Design review of a nanobody against ribosomal protein bL25

The target was bL25, a protein of the large subunit of the bacterial ribosome, and the sequence used may represent one domain of it. The binder was a 122-residue nanobody. All structures and binding changes described here were predicted by a computational model, and none was measured.

Target sequence: MFKFKAEVRKEHGKGASRRLRHAGQFPAIIYGGTEPAISVVLDHNQIFNIQEKPEFYSEVLTIEVDGKAVKAKVQAVQRHPFKPKLVHMDFVRV

Starting nanobody: QVQLVESGGGLVQAGGSLRLSCAASGRTDSIYFMGWFRQAPGKERDIVAAIDWDDGDTYYADSVKGRFTISRDNAKNTVYLQMNSLKPEDTAVYYCNADLDGGVYYGPFSSWGQGTQVTVSS

In silico complex, binder last:
């Protein structure tokens, strides 16, 4: 069972994602179901380590957003083409 | 969204040169990296060369090091791939790729061009 925290993303636009990367974070989004999409920020090294397990991509995850648990699966991942970095993740609610 | 247009492909003899261009338009202020990938028939799309927009770092696949040079023109949001000493094994469709900073607009990415054919005859 995978469980991790996500922060609601507050900054958008030019340069925002670059600042996240410099802070060791990366953007993601949670969508699907009847609720609005949530743009979030994830800790890069935490997620990078747990996603090395293939089950991360097949199992239902528990994502804690502002103290509320969201059940979701990975819908998509985007990776840096030549560095070991996650660029973005999509999660779909279950 | 970013639109990508590749040009410069064609038929060339082994040992020859080609220069590929990829112009980006649209939401270009969010580019994180740009690069070139290639796909030969029946194979997966493989990275050829790329530039990280944050620090300018470059990458080349081992099979092209010393023969290919990636460069960029930030004013035109364009990357180039200078391909020298071409070999028949370089024959492939070459795709330009750009990745965005991942703002609030997520969905299936259309950050790939349509591709440009490079054919190297022996």
């Amino acid at each position: 069972m995978f469980k991790f925290k996500a922060e609601v993303r507050k900054e958008h636009g030019k340069g925002a994602s670059r600042r996240l990367r410099h802070a060791g974070q990366f953007p993601a989004i949670i969508y699907g179901g009847t609720e609005p999409a949530i743009s979030v920020v994830l800790d890069h090294n935490q997620i990078f380590n747990i996603q090395e397990k293939p089950e991360f991509y097949s199992e239902v995850l528990t994502i804690e957003v502002d103290g509320k648990a969201v059940k979701a699966k990975v819908q998509a991942v985007q990776r840096h083409p030549f560095k070991p970095k996650l660029v973005h993740m999509d999660f779909v609610r279950v | 969204q970013v639109q990508l247009v590749e040009s410069g492909g064609g038929l060339v003899q082994a040992g020859g040169s080609l220069r590929l261009s990829c112009a980006a338009s649209g939401r270009t202020d969010s580019i994180y990296f740009m690069g070139w990938f290639r796909q030969a028939p029946g194979k997966e799309r493989d990275i050829v060369a790329a530039i990280d927009w944050d620090d300018g770092d470059t990458y080349y696949a081992d099979s092209v090091k010393g023969r290919f040079t990636i460069s960029r023109d930030n004013a035109k949001n364009t990357v180039y791939l200078q391909m020298n000493s071409l070999k028949p094994e370089d024959t492939a469709v070459y795709y330009c790729n750009a990745d965005l900073d991942g703002g609030v607009y997520y969905g299936p990415f259309s950050s790939w061009g349509q591709g440009t054919q490079v054919t190297v005859s022996s």

Residues are numbered sequentially along each chain, without an antibody numbering scheme. The site on the target spanned a basic helical stretch carrying Lys14, Arg18, Arg21 and His22, a strand surface including Gln78, Val87 and His88, and a loop running from His80 to Lys83.

In the starting binder, Tyr32 of CDR1 lay against target Arg21, His80 and Val87, and Phe33 against Pro81. In CDR2, Ala50 and Tyr59 met target Phe82, Asp52 and Asp55 paired with Lys83, and Asp54 paired with Arg18 and Arg21. From CDR3, Asp101 also reached Arg21, while Phe109 rested on Gln78.

Step 1. The predicted effect of Tyr32Leu/Asp55Met/Tyr106Phe was weaker binding than in the starting design. The variant could not be placed on the target with confidence. The edits removed the binder's aromatic ring beside target Arg21, His80 and Val87, its Asp55 charge opposite Lys83, and a CDR3 hydroxyl from a residue that only grazed Ile29 and Asp90. Their separate costs could not be told apart.

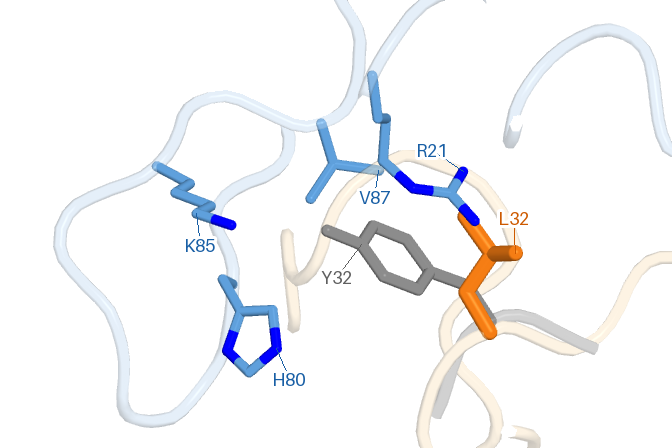
Tyr32Leu, with the variant laid onto the earlier pose, showing the old side chain in gray, the new one in orange and target Arg21, His80, Lys85 and Val87 in blue. Dashes in these pictures mark polar contacts in a single prediction; the text follows the consensus of the predictions, so the two can differ.

Step 2. Tyr32Asp in the binder was predicted to make it poorer than the starting design. No reliable pose emerged. An acid might seem suited to target Arg21, but aspartate is short and cannot cover His80 and Val87 as tyrosine did, which suggested that this CDR1 position depended on broad packing.

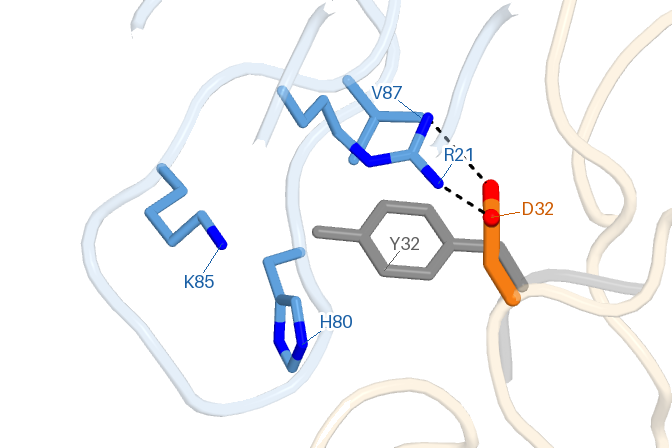
Tyr32Asp beside target Arg21, His80, Lys85 and Val87.

Step 3. In the Phe109Thr variant, predicted binding was about as strong as in the starting design. The CDR3 threonine still lay against target Gln78 and added a hydrogen bond to it. That polar contact may have offset the loss of the ring, and Phe109 was retained.

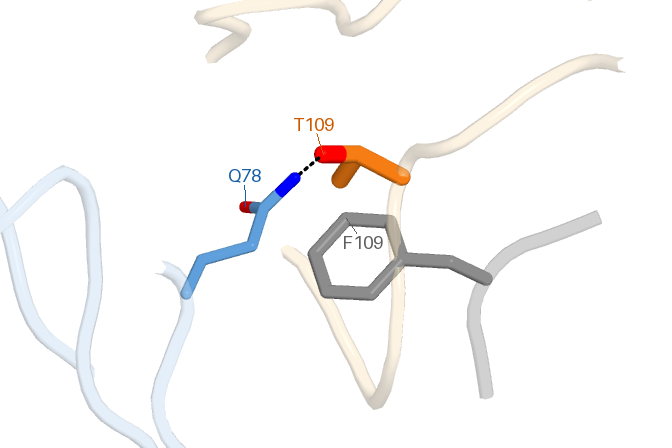
Phe109Thr beside target Gln78.

Step 4. The Asp54Arg/Asp55Tyr/Asp101Glu change seemed to hurt predicted binding. The model found no convincing placement. These binder aspartates had formed salt bridges with target Arg18, Arg21 and Lys83. Putting arginine opposite arginines was a plausible cause, although the tyrosine and the longer acid at 101 could also have contributed.

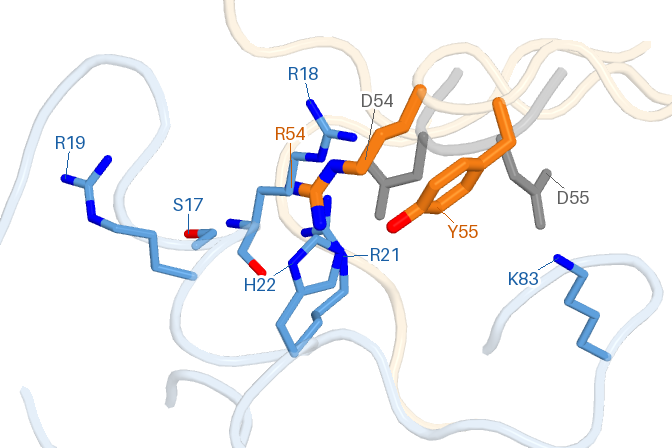
Asp54Arg and Asp55Tyr laid onto the earlier pose, with target Ser17, Arg18, Arg19, Arg21, His22 and Lys83.

Step 5. The expected effect of Asp52Trp was that binding weakened. Binder Asp52 had hydrogen-bonded to target His80 as well as pairing with Lys83, and with tryptophan the pose became uncertain. A large neutral ring could not replace the salt bridge and may have crowded the target's loop.

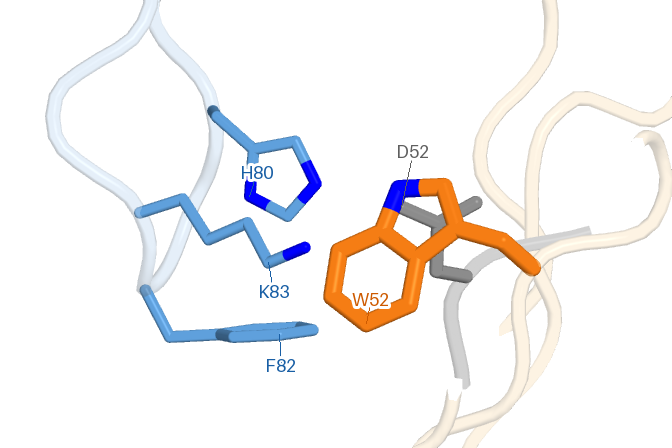
Asp52Trp beside target His80, Phe82 and Lys83.

Step 6. Asp52Arg gave a poorer predicted binder than the starting design. Again there was no dependable pose. Arginine would have brought a positive charge next to target Lys83. Taken with the tryptophan result, this suggested that the position needed an acid, a modest size, or both.

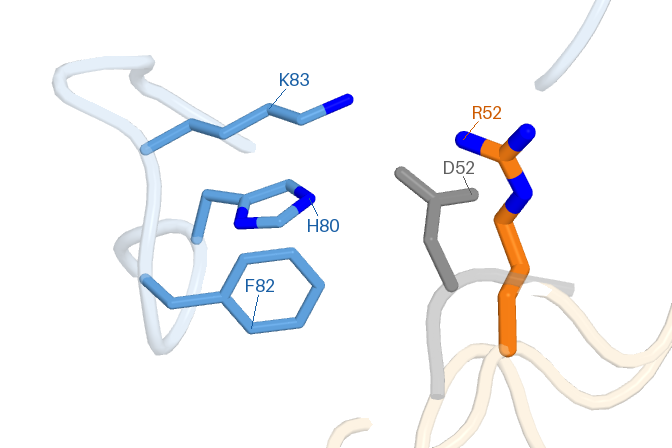
Asp52Arg beside target His80, Phe82 and Lys83.

Step 7. In the Asp55Arg/Asp99Glu/Asp101Asn variant, binding was predicted to be weaker than in the starting design. Its position on the target was unresolved. The edits reversed the binder's charge opposite Lys83, lengthened an acid at the edge of Gln78 and neutralized the partner of Arg21. Losing charge complementarity was a reasonable explanation, but no edit was isolated.

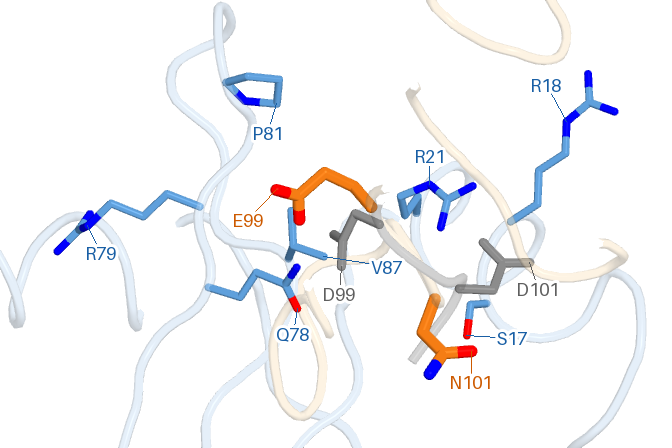
Asp101Asn and Asp99Glu laid onto the earlier pose, with target Ser17, Arg18, Arg21, Gln78, Arg79, Pro81 and Val87.

Step 8. The Leu100Tyr change seemed to do little to predicted binding. Neither side chain at this CDR3 position held a steady target contact, but the pose moved. Binder Asp101 switched from target Arg21 to Arg9, Pro108 replaced Phe109 against Gln78, and Tyr32 left His80. The gains and losses apparently balanced, and the starting design remained the best design so far.

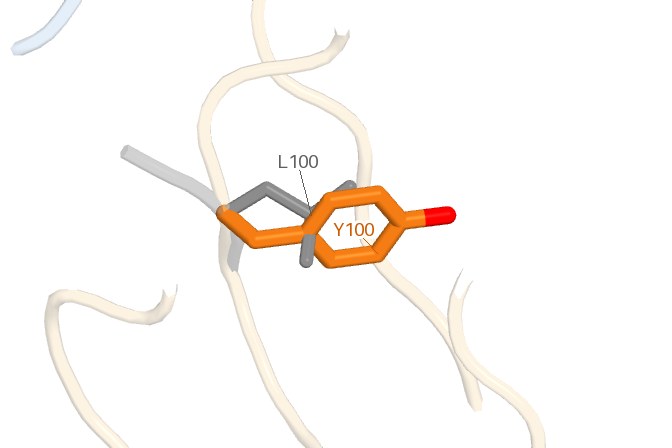
Leu100Tyr, with no target residue close enough to be drawn.

Step 9. The predicted effect of Asp55Glu was stronger binding. The binder's acid gave up target Lys83 and instead lay against His22 and hydrogen-bonded to it, probably helped by its extra methylene. Elsewhere, binder Asp52 and Asp57 settled against Phe82, and the Gly102 backbone bonded to His88. This became the best design so far.

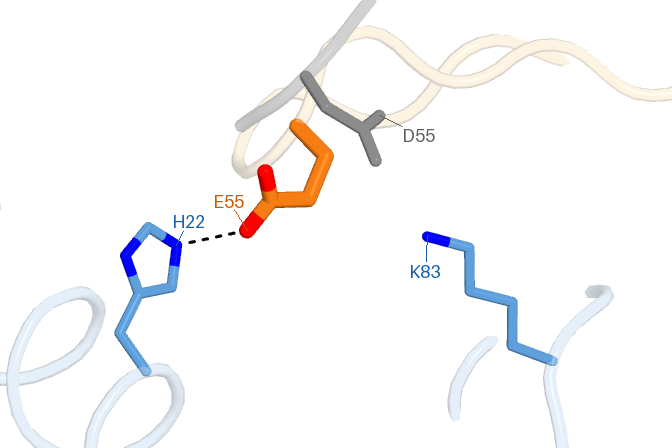
Asp55Glu with target His22 and Lys83.

Step 10. Asp99Glu was predicted to make a far poorer binder than the best design so far. Like the aspartate, the glutamate only brushed target Gln78, and the pose shifted. Binder Glu55 lost His22, and Asp52 and Asp57 lost Phe82. New contacts from Asp29 to target Lys14, Phe33 to Phe82 and Asp54 to Arg18 apparently did not compensate. The edit was dropped.

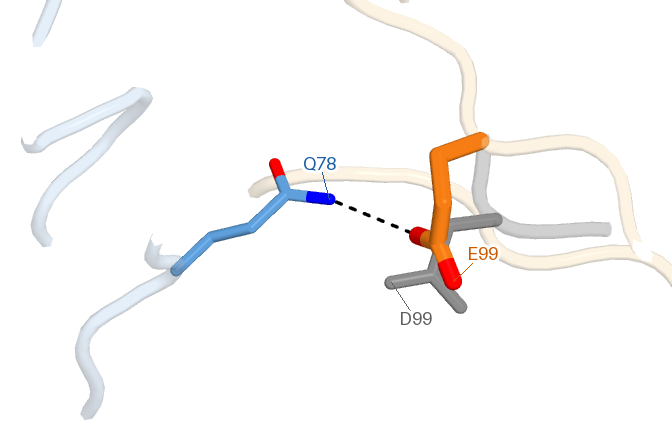
Asp99Glu beside target Gln78.

Step 11. In the Leu100Tyr variant, this time built on Glu55, predicted binding was much weaker than in the best design so far. Binder Leu100 had by then acquired a backbone hydrogen bond to target Gln78, whereas the variant had no trustworthy pose. Tyrosine can make the same backbone bond, so the contacts did not explain the loss.

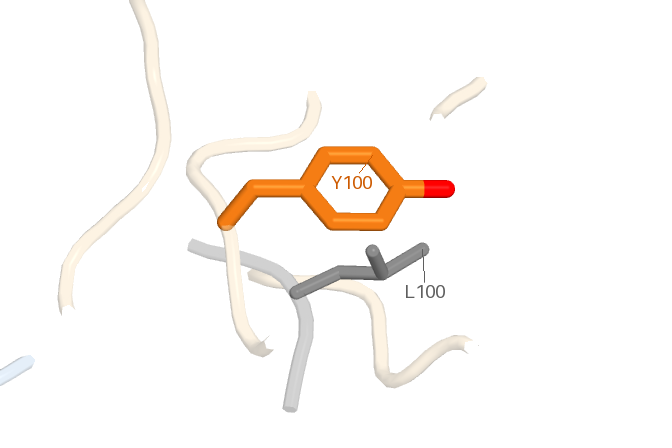
Leu100Tyr, with no target residue within drawing range.

Step 12. The Phe33Arg change seemed to hurt predicted binding severely. Binder Phe33 had rested on target Pro81, and the arginine variant could not be docked with confidence. A flexible, charged side chain was probably a poor match for the nonpolar proline ring, especially on so basic a surface.

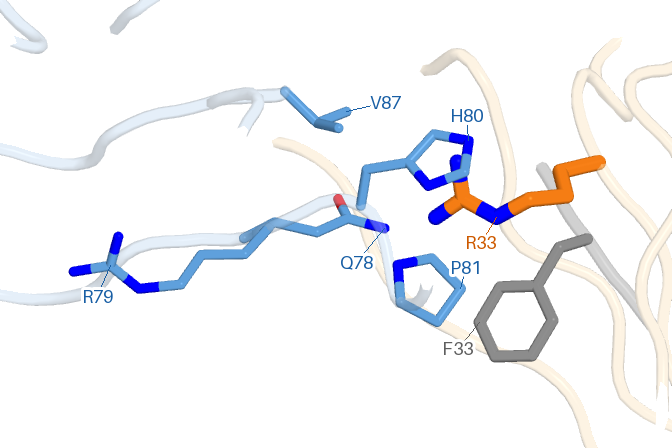
Phe33Arg with target Gln78, Arg79, His80, Pro81 and Val87.

Step 13. The expected effect of Phe33Ile/Asp99Glu/Gly102Trp was that binding strengthened. Binder Ile33 touched target His80 as well as Pro81, and Glu99 now hydrogen-bonded to Gln78. Gly102 had offered backbone bonds to Gln78 and His88; tryptophan kept the former and spread across Ala76, Val77, Gln78 and His88. The added packing may have outweighed the loss of binder Asp52's packing on His80 and Phe82 and of Asp54's salt bridge to Arg21. Credit could not be divided at this step, and all three edits entered the best design so far.

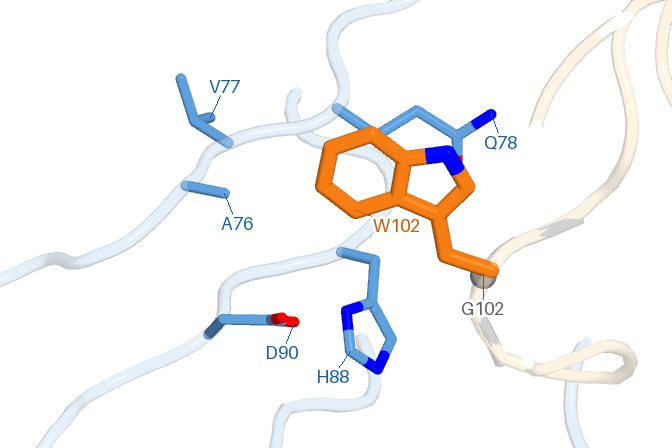
Gly102Trp with target Ala76, Val77, Gln78, His88 and Asp90.

Step 14. Trp102Thr left a much poorer predicted binder than the best design so far. The model no longer settled on a pose. Threonine was presumably too small to cover the target's strand surface from Ala76 to His88 as the indole ring had.

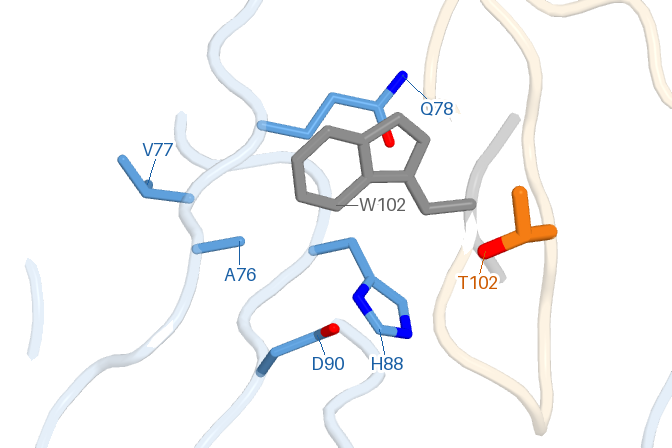
Trp102Thr with target Ala76, Val77, Gln78, His88 and Asp90.

Step 15. In the Trp102Gly variant, binding was predicted to be far weaker than in the best design so far. Glycine made only glancing contact with target Gln78 and His88. Binder Glu99 lost its bond to Gln78, and Glu55 swung from His22 to Lys83 and Lys85. Because Ile33 and Glu99 were still present, this reversal indicated that the gain in step 13 depended on the tryptophan, which was kept.

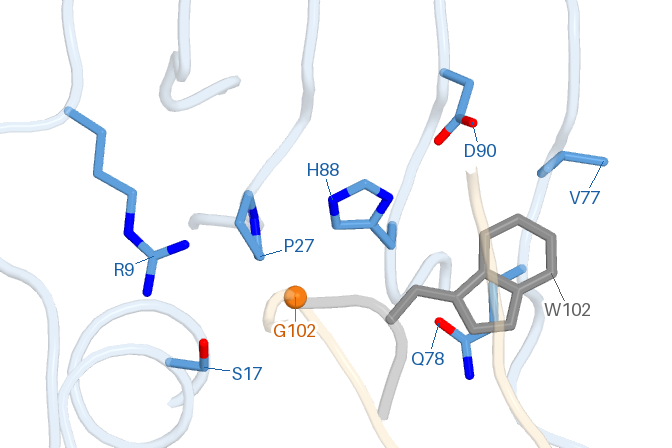
Trp102Gly with target Arg9, Ser17, Pro27, Val77, Gln78, His88 and Asp90.

Step 16. The Leu100Tyr change, now made alongside Ile33, Glu99 and Trp102, seemed to help predicted binding. The binder's backbone bond to target Gln78 persisted and no new contact appeared, so the interface offered no direct explanation. With the same edit neutral in step 8 and very costly in step 11, its effect probably depended on the surrounding loop. Tyr100 joined the best design so far.

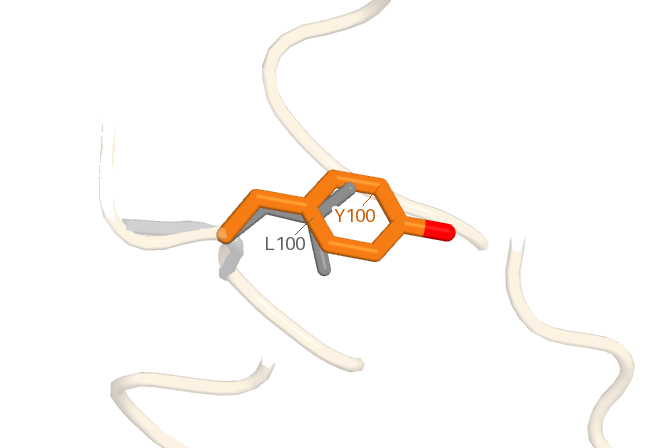
Leu100Tyr, with no target residue near enough to appear.

Step 17. The predicted effect of Ile51Arg was tighter binding. Both side chains at this CDR2 position scarcely reached target Phe82, but the neighboring binder Asp52 regained its salt bridge with Lys83. The arginine may have acted indirectly by adjusting the loop. It was carried into the best design so far.

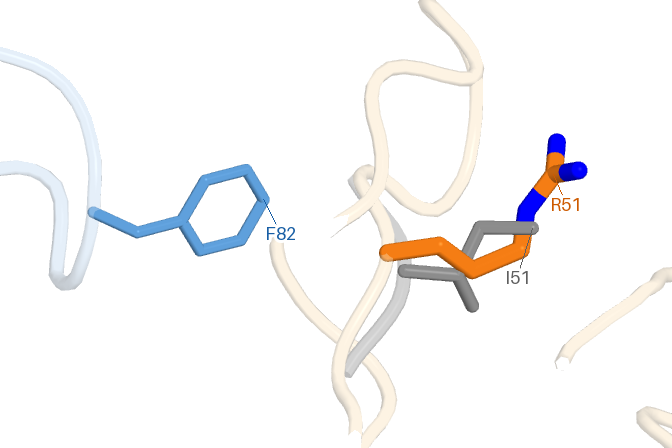
Ile51Arg near target Phe82.

Step 18. With Asp52Glu, the binder was predicted to be on par with the best design so far. Glutamate preserved the hydrogen bond to target His80 and the salt bridge to Lys83. It also packed against His80, while binder Ile33 lost that contact. Set beside steps 5 and 6, this suggested that the carboxylate mattered more than its exact reach. Asp52 stayed.

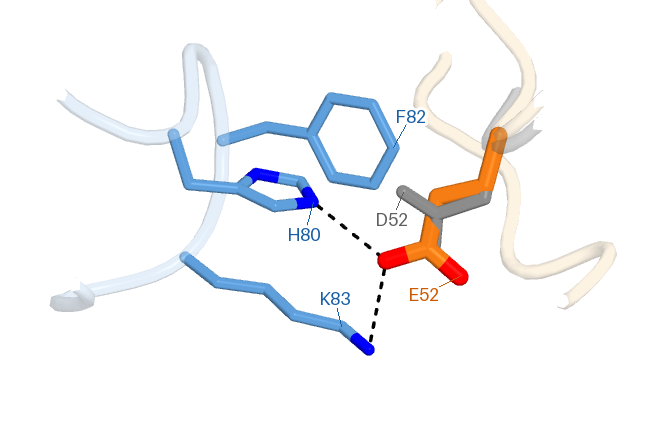
Asp52Glu beside target His80, Phe82 and Lys83.

Step 19. In the Glu55Asp/Glu99Asp/Asp101Glu variant, predicted binding was far weaker than in the best design so far. Binder residue 55 left target Arg18 and His22 for Lys83, residue 99 lost Gln78, and residue 101 lost Arg21. As the pose shifted, Asp54 traded Lys14 for Arg18 and Arg21, and Tyr32 met Arg21, but Tyr100 lost Gln78 and Trp102 lost Ala76. Net charge was unchanged, so side-chain length appeared to matter at one or more of these positions. The edits were discarded.

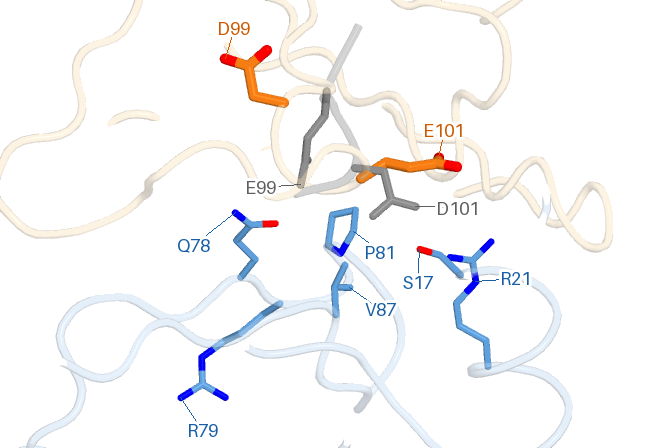
Asp101Glu and Glu99Asp with target Ser17, Arg21, Gln78, Arg79, Pro81 and Val87.

The best design overall came from step 17 and carried Phe33Ile/Ile51Arg/Asp55Glu/Asp99Glu/Leu100Tyr/Gly102Trp. It was predicted to bind far better than the starting nanobody, with a confidently modelled interface.

Final nanobody: QVQLVESGGGLVQAGGSLRLSCAASGRTDSIYIMGWFRQAPGKERDIVAARDWDEGDTYYADSVKGRFTISRDNAKNTVYLQMNSLKPEDTAVYYCNAEYDWGVYYGPFSSWGQGTQVTVSS

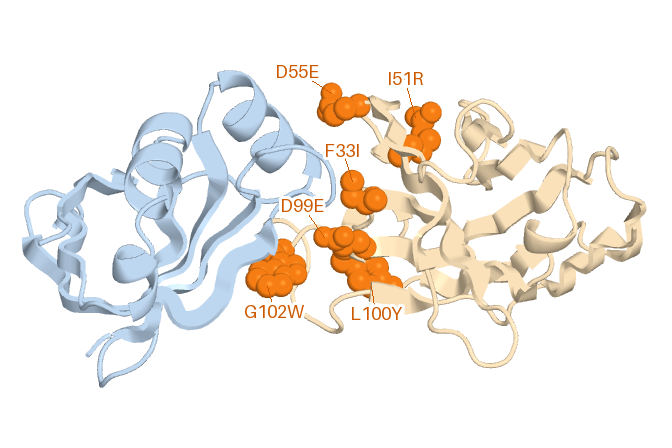
The final complex, with the target in pale blue, the binder in pale orange and the side chains that differ from the start as orange spheres.

For this target, the predictions favored a binder that set acids against the basic residues and packed the surfaces between them. In the final model, binder Asp52 held target His80 and Lys83, with glutamate an acceptable substitute, and Asp57 also paired with Lys83. Asp54 paired with target Lys14, the longer Glu55 reached Arg18 and His22, and Asp101 paired with Arg21.

The clearest packing preference was for a large aromatic at binder position 102, where tryptophan covered target Ala76, Val77, Gln78 and His88. Around it, binder Glu99 and the Tyr100 backbone bonded to Gln78, the Gly103 backbone to Arg9 and Ser17, and Tyr106 to Asp90, while Val104 lay on Gly13 and Lys14. The predictions also favored tyrosine at binder position 32 over His80 and Val87, and a nonpolar residue at 33 over Pro81. Binder Ala50 and Tyr59 met Phe82.

The models disfavored arginine at binder positions 33 and 52, tryptophan at 52, aspartate at 32, and small residues at 102 once the tryptophan was in place. Combinations that removed interface acids or swapped their lengths also fared poorly, although arginine was favored at 51, which hardly met the target. Glu99 and Tyr100 appeared in improved designs only alongside Ile33 and Trp102, so the predictions supported them in that setting alone.